# Minibinder design against an archaeal HAD family hydrolase

The target was a HAD family hydrolase from Candidatus Bathyarchaeota archaeon.

Target sequence: MPRMIRWRIDLMDAIVVDIDDTIIDTERRRHAAWCRVLGREIPRQEVESQGSWEILRKYAFSNRKVWEKFWMLTLCIEEGGVDLIELDRPIPHASKVLQNWSKNYKLIYLTGRTENMRQLTLDELGKFGFPTHKADLEMFTLNDWMNYFSSQSSAVETRSMLFSKILKRYNVIRVVDDYPDFFAAYRKHPVPDKVGMLRKNRFSPQDYLANGATRVVENWIQLSVQ

Starting binder sequence: SRRARIERLRRKLRRLVKRIGEGDPELILEIMEVLVEYASLARDREVQREEARLLSDLMKAARGSPEEREKARREVERFLEKVDR

Co-folded model of the target and the binder:
Amino acid sequence: MPRMIRWRIDLMDAIVVDIDDTIIDTERRRHAAWCRVLGREIPRQEVESQGSWEILRKYAFSNRKVWEKFWMLTLCIEEGGVDLIELDRPIPHASKVLQNWSKNYKLIYLTGRTENMRQLTLDELGKFGFPTHKADLEMFTLNDWMNYFSSQSSAVETRSMLFSKILKRYNVIRVVDDYPDFFAAYRKHPVPDKVGMLRKNRFSPQDYLANGATRVVENWIQLSVQ
Amino acid sequence: SRRARIERLRRKLRRLVKRIGEGDPELILEIMEVLVEYASLARDREVQREEARLLSDLMKAARGSPEEREKARREVERFLEKVDR
């Protein structure tokens, strides 16, 4: 009996890629946002080596208003935040690898950036040479942000819901992300290639693998053989 | 079309903004979502900056006093006057 492929098999093969700190270095923007909301200069290495919750706890004693203000700036829900985007830098080699992948795969950016940043994000991706034509950009809603504000586990659940929506439309063969906790969202699904992009200043390879990454790479050069 | 979508969003925004004083956080969230779509169609960095400022005012209004809601209403109405043709 011939194996006829049905319309579920008709789904186009796709690669899902996170944006912030996976293909775009946002450390400078986050550092500037922290200095502004704290009203003081903090060392850049604090931002490089720690998560935002740790910085909030250390410098603002977990103050909710400071936390919200920081996110409003970094998500461009505050006027000054829009100008801080110019501080972002491309992560080396990422655009070249993604351009190569886009020849044979649907490319889908999945980001915790909120919908108000859509055009700003497309402009930034284009400026840095990332594929945008025929690529999809999946973003958090402003309501998702409000839920995220409450806890890190809410961000994992929101990422999982967005990822599930992508899986209804595409055969996802690879996901790439720098944040170990998000692999808990991806492990629920049969994606054969779950790639952790190592943030060596904050995490170890085991942090990714324990949450369901299938492999960990140190840089985009290690993905360039595709 | 883009022009038709912009006009539809303007009309929706005018209807919703009149209700800011009700203090309904879901209404304010809806206003914010309409602004986001409107600004994305404009493709103008200055409009995006103004959108960010309005979103900040609306966030304050969602949790805030009647005075903060009235400020947000005035700022959205002022924005609509600027884009009225």

Every structure and outcome described here was computed, and none was measured in an experiment.

Mutant 1. Replacing the binder's glutamate 51 with arginine gave a large predicted loss against the starting design, which remained the incumbent. Glu51, in the third helix, had only grazed the target's Asn116, and the mutant could not be placed reliably on the target. So light a contact did not explain the result, although the longer side chain or reversed charge may have disturbed its neighbors.

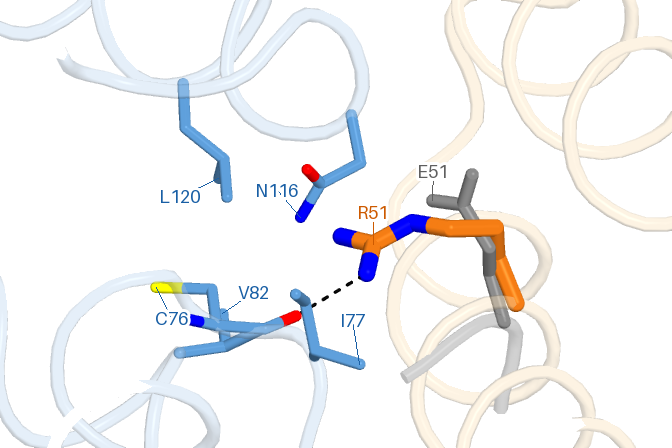
Glutamate 51 to arginine near the target's Ile77, Asn116 and Leu120, with the old side chain in gray, the new one in orange and target residues in blue. Throughout, dashed lines are the polar contacts of just the one model drawn; the text counts only contacts that most of the models share.

Mutant 2. Changing alanine 52 to methionine, one step along the same helix, was strongly disfavored by the calculation. The alanine had rested against Glu78 in a target loop, whereas the mutant had no dependable binding position. Alanine's side chain is just a methyl group, and there was probably too little room beside the loop for methionine.

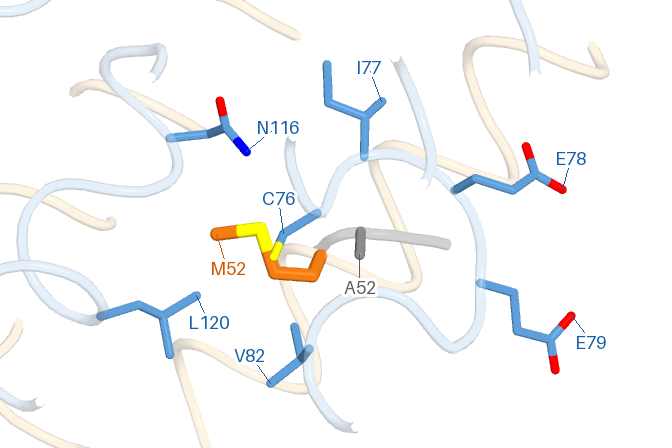
Alanine 52 to methionine, shown with target residues including Cys76, Ile77, Glu78, Glu79 and Val82.

Mutant 3. With leucine 55 changed to methionine, the binder was far less likely to bind, by the model. Leu55, also in the third helix, had packed against the target's Ile77 and Asn116, and the modelled complex became uncertain without it. Both side chains are hydrophobic and similar in volume, which suggested that leucine's branched shape mattered here.

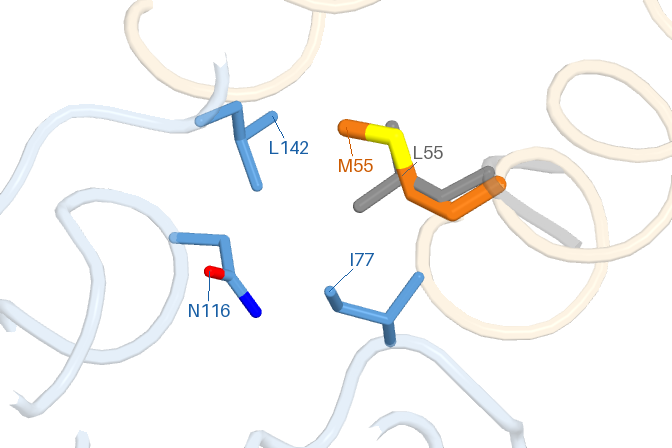
Leucine 55 to methionine beside the target's Ile77, Asn116 and Leu142.

Mutant 4. The replacement of alanine 52 with aspartate ranked far lower than the incumbent, and no trustworthy complex emerged. Where the methyl group had met the target's Glu78, aspartate would have added both bulk and a negative charge. Repulsion from this acidic loop plausibly compounded the crowding inferred for methionine.

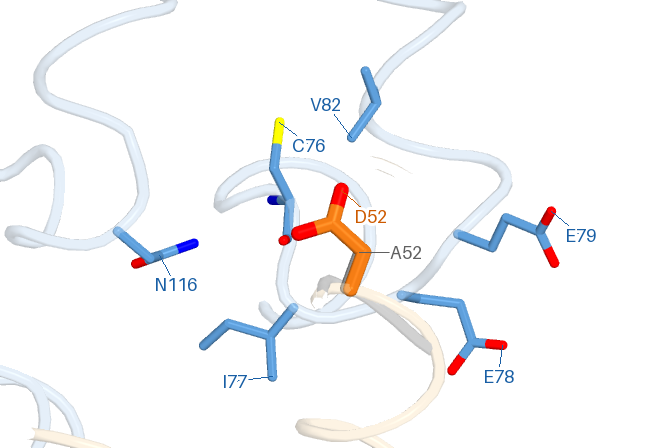
Alanine 52 to aspartate, overlaid on the earlier design's pose, with target residues including Glu78, Glu79 and Val82.

Mutant 5. Alanine 52 to asparagine was predicted to bind much more weakly. Again, the alanine's packing on the target's Glu78 gave way to an unreliable pose. Asparagine is about the size of aspartate but neutral, so charge alone could not account for the losses at this position. Limited space was the simpler inference.

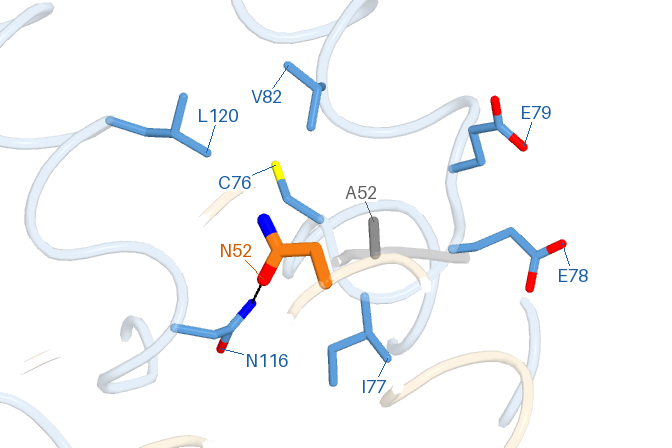
Alanine 52 to asparagine, with target residues including Ile77, Glu78, Val82 and Asn116.

Mutant 6. Changing arginine 63 to histidine left the ranking essentially unchanged, and the starting design stayed the incumbent. Arg63, late in the third helix, had formed a salt bridge with the target's Glu68, while the shorter histidine merely brushed Met146. Elsewhere, the binder's Glu33 came close to the target's Glu115, an unfavorable pairing of like charges. The salt bridge therefore appeared dispensable, perhaps because exposed ion pairs compete with water.

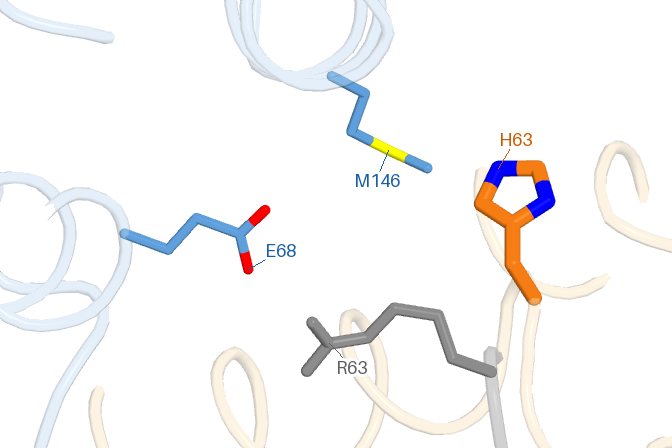
Arginine 63 to histidine, with the target's Glu68 and Met146.

Mutant 7. Valine 36 to threonine, alanine 52 to glycine and serine 56 to threonine together produced a large predicted loss, with no well-defined complex. Val36, in the second helix, had lain against the target's Glu115 and Asn116, and Ala52 against Glu78. Ser56 had made a backbone-to-backbone hydrogen bond with the target's Ile77 and another hydrogen bond with Glu78. Added polarity at 36, a looser helix at 52 or an extra methyl at 56 could each have hurt, but their effects could not be separated.

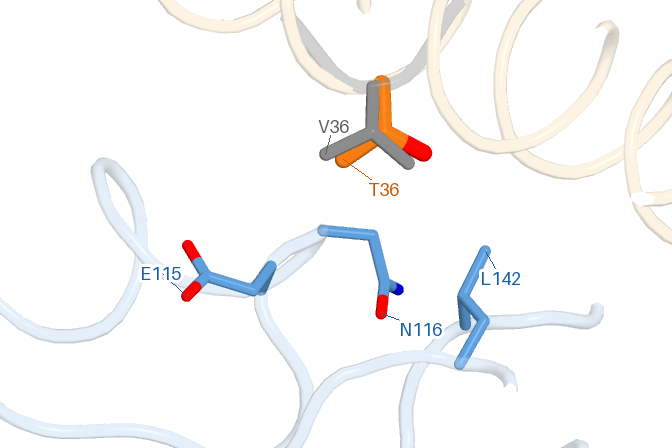
Valine 36 to threonine, overlaid on the earlier design's pose, with the target's Glu115, Asn116 and Leu142.

Mutant 8. Serine 40 to glycine was favored by the calculation and became the new incumbent. Ser40, in the second helix, had made only glancing contact with the target's Gln119, and the glycine made no lasting contact at all. On the third helix, however, the binder's Arg49 now packed against the target's Asp83, its salt-bridge partner in the starting design. Removing the serine side chain may have let the binder settle a little differently, making the benefit indirect.

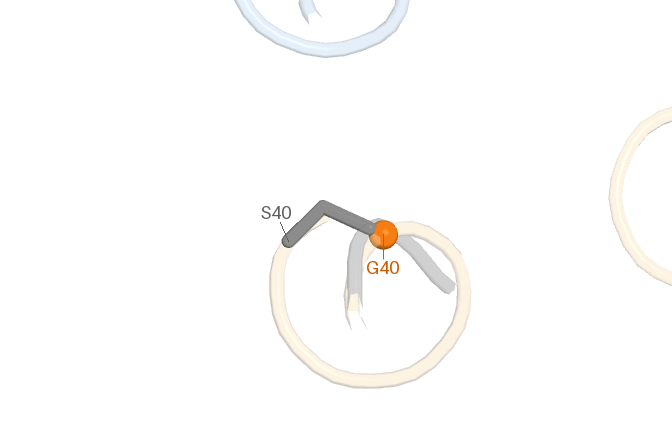
Serine 40 to glycine, with no target residue near enough to be drawn.

Mutant 9. Arginine 45 to phenylalanine ranked lower than the Gly40 incumbent and was not kept. Arg45, early in the third helix, had packed on the target's Val82 and Leu120 while forming a salt bridge with Glu86. Phenylalanine retained only the Val82 contact, and the binder's Arg49 also lost its packing on Asp83. Arginine probably suited this mixed surface because its hydrocarbon stem could cover nonpolar residues while its charged tip reached the acid.

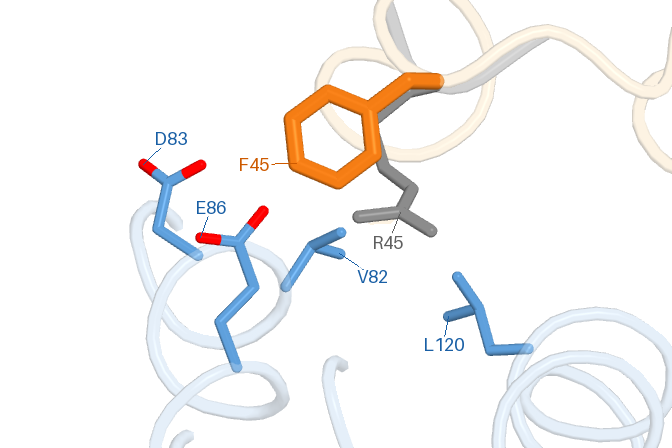
Arginine 45 to phenylalanine, with the target's Val82, Asp83, Glu86 and Leu120.

Mutant 10. Replacing alanine 52 with leucine made binding far less likely, by the model, and left the binder's placement unresolved. In the incumbent, the alanine lightly touched the target's Cys76, Ile77, Glu78, Glu79 and Val82. Such light contacts can look like a cavity waiting to be filled. Yet larger side chains had now been disfavored whether hydrophobic, polar or charged, which pointed to a closely enclosed site.

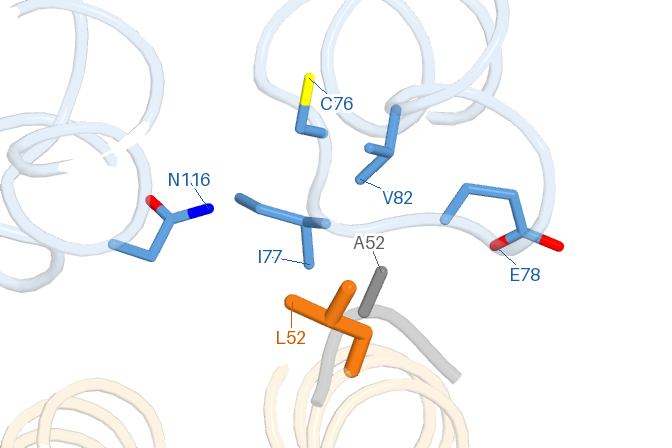
Alanine 52 to leucine, with the target's Cys76, Ile77, Glu78, Val82 and Asn116.

Mutant 11. Aspartate 57 to methionine was predicted to bind more tightly, and this mutant, which retained Gly40, took over as the incumbent. Neither side chain at this third-helix position touched the target consistently, so contacts offered no explanation. Methionine generally supports a helix better than aspartate does, and the replacement also removed a negative charge from a binder facing an acidic surface. Either effect might have contributed.

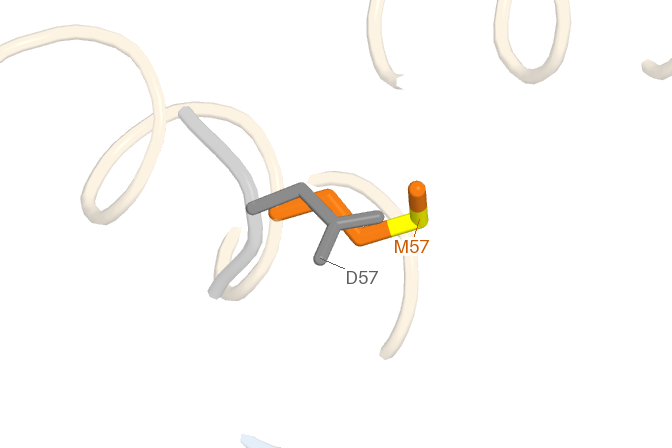
Aspartate 57 to methionine, with no target residue within drawing range.

Mutant 12. The combination of valine 36 to leucine, arginine 49 to aspartate and alanine 52 to valine was heavily disfavored by the calculation, which found no convincing pose. In the incumbent, Val36 met the target's Glu115 and Asn116, Arg49 packed on Val82 and paired with Asp83, and Ala52 skimmed the loop from Cys76 to Glu79. Aspartate at 49 would have set one acid against another, and the other replacements added bulk at the interface. All were plausible causes, but none was tested alone.

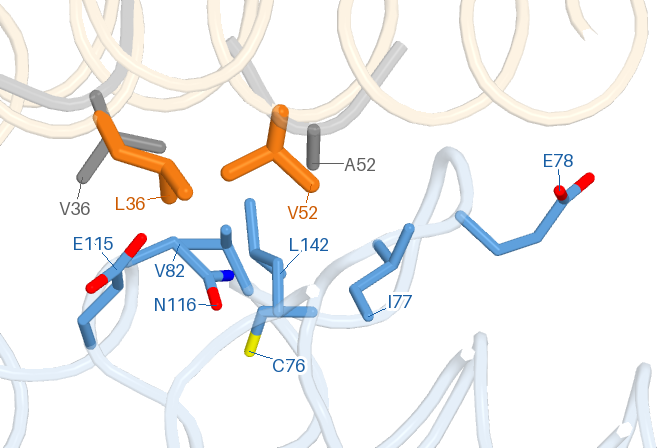
Valine 36 to leucine and alanine 52 to valine, overlaid on the earlier design's pose, with target residues including Glu78, Val82, Glu115 and Asn116.

Mutant 13. Arginine 53 to lysine, leucine 55 to methionine and arginine 63 to lysine jointly ranked far below the incumbent. Arg53 had lain against the target's Glu79, Leu55 against Asn116, and Arg63 had formed its salt bridge with Glu68. The mutant could not be positioned with confidence, even though both lysines preserved the positive charge. Met55 alone had caused a large predicted loss in the starting design, so it was the likeliest cause, while the effect of the lysines remained unknown.

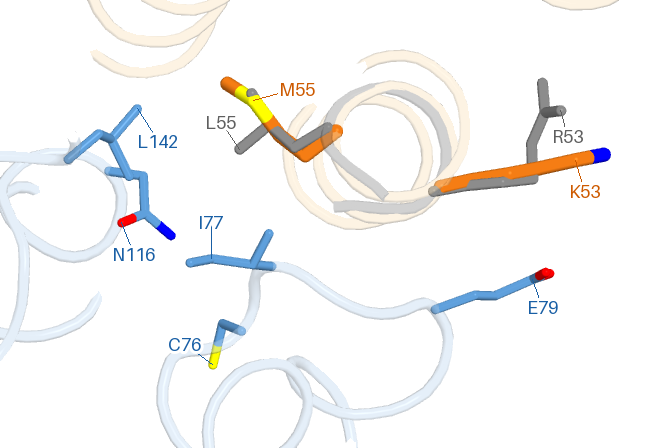
Leucine 55 to methionine and arginine 53 to lysine, with target residues including Ile77, Glu79 and Asn116.

Mutant 14. Methionine 59 to valine, lysine 60 to arginine and alanine 62 to arginine gave a large predicted gain, and all three third-helix replacements passed into the new incumbent. In the previous incumbent, Met59 had packed on the target's Met72, whereas Val59 met both Met72 and Trp145. Position 60 made no persistent contact before or after. Ala62 had also stayed clear of the target, but Arg62 reached Met146, and the binder's Met32 gained packing on that same residue. Fuller coverage of this hydrophobic patch was a reasonable explanation, although no single replacement could be credited.

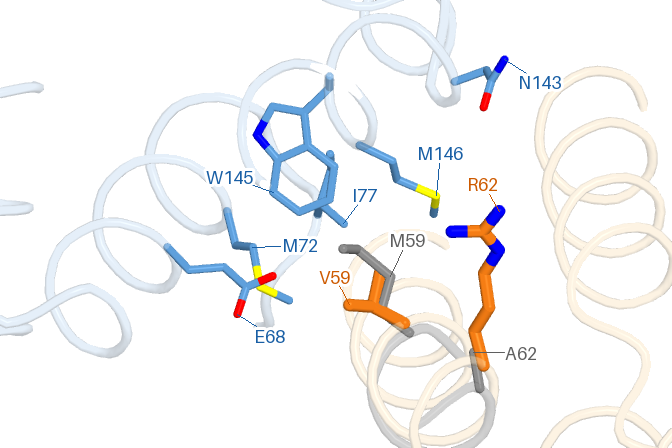
Methionine 59 to valine and alanine 62 to arginine, with target residues including Met72, Trp145 and Met146.

Mutant 15. Serine 65 to threonine made no appreciable difference to the prediction and was not carried forward. The position lay in a binder loop after the third helix, and neither residue engaged the target in a sustained way. An extra methyl group there presumably had little to act on.

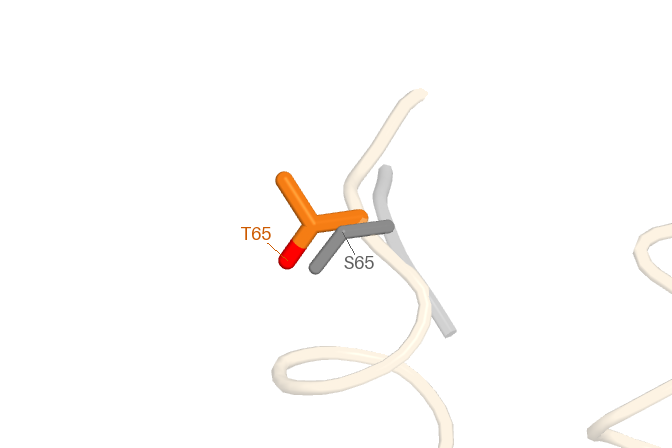
Serine 65 to threonine, with no target residue close enough to show.

The best design overall was mutant 14, which carried Gly40, Met57, Val59, Arg60 and Arg62. It ranked far higher than the starting design, and its interface was predicted with confidence.

Final binder sequence: SRRARIERLRRKLRRLVKRIGEGDPELILEIMEVLVEYAGLARDREVQREEARLLSMLVRARRGSPEEREKARREVERFLEKVDR

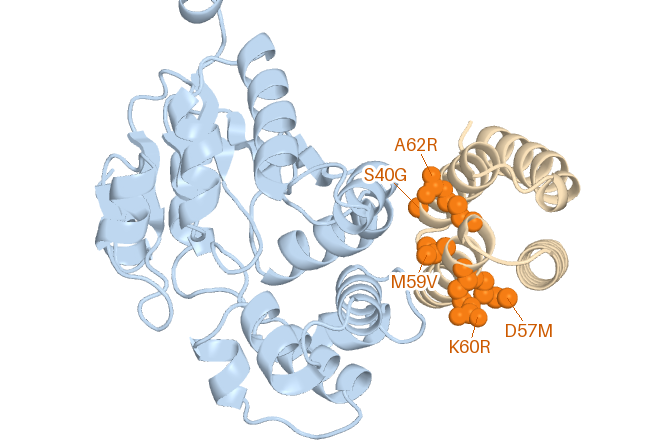
The whole final complex, with the target in pale blue, the binder in pale orange and the side chains that differ from the start as orange spheres.

Against this target, the predictions favored a binder whose third helix fitted closely along the loop from Cys76 to Glu79. That fit involved a small alanine at 52, a branched leucine at 55 against the target's Ile77 and Asn116, and a serine at 56 hydrogen bonding to the loop. Arginines at 45, 49 and 53 complemented the target's acidic Glu86, Asp83 and Glu79, though only Arg45 was tested alone. The salt bridge from the binder's Arg63 seemed optional.

The best-ranked design also covered the target's hydrophobic Met72, Leu142, Trp145 and Met146 with nonpolar side chains at 29, 32 and 59 and an arginine at 62, while its Val36 rested on Asn116. Glycine at 40 and methionine at 57 were favored without steady contacts of their own. The predictions argued against enlarging position 52, and against methionine at 55, arginine at 51 and phenylalanine at 45.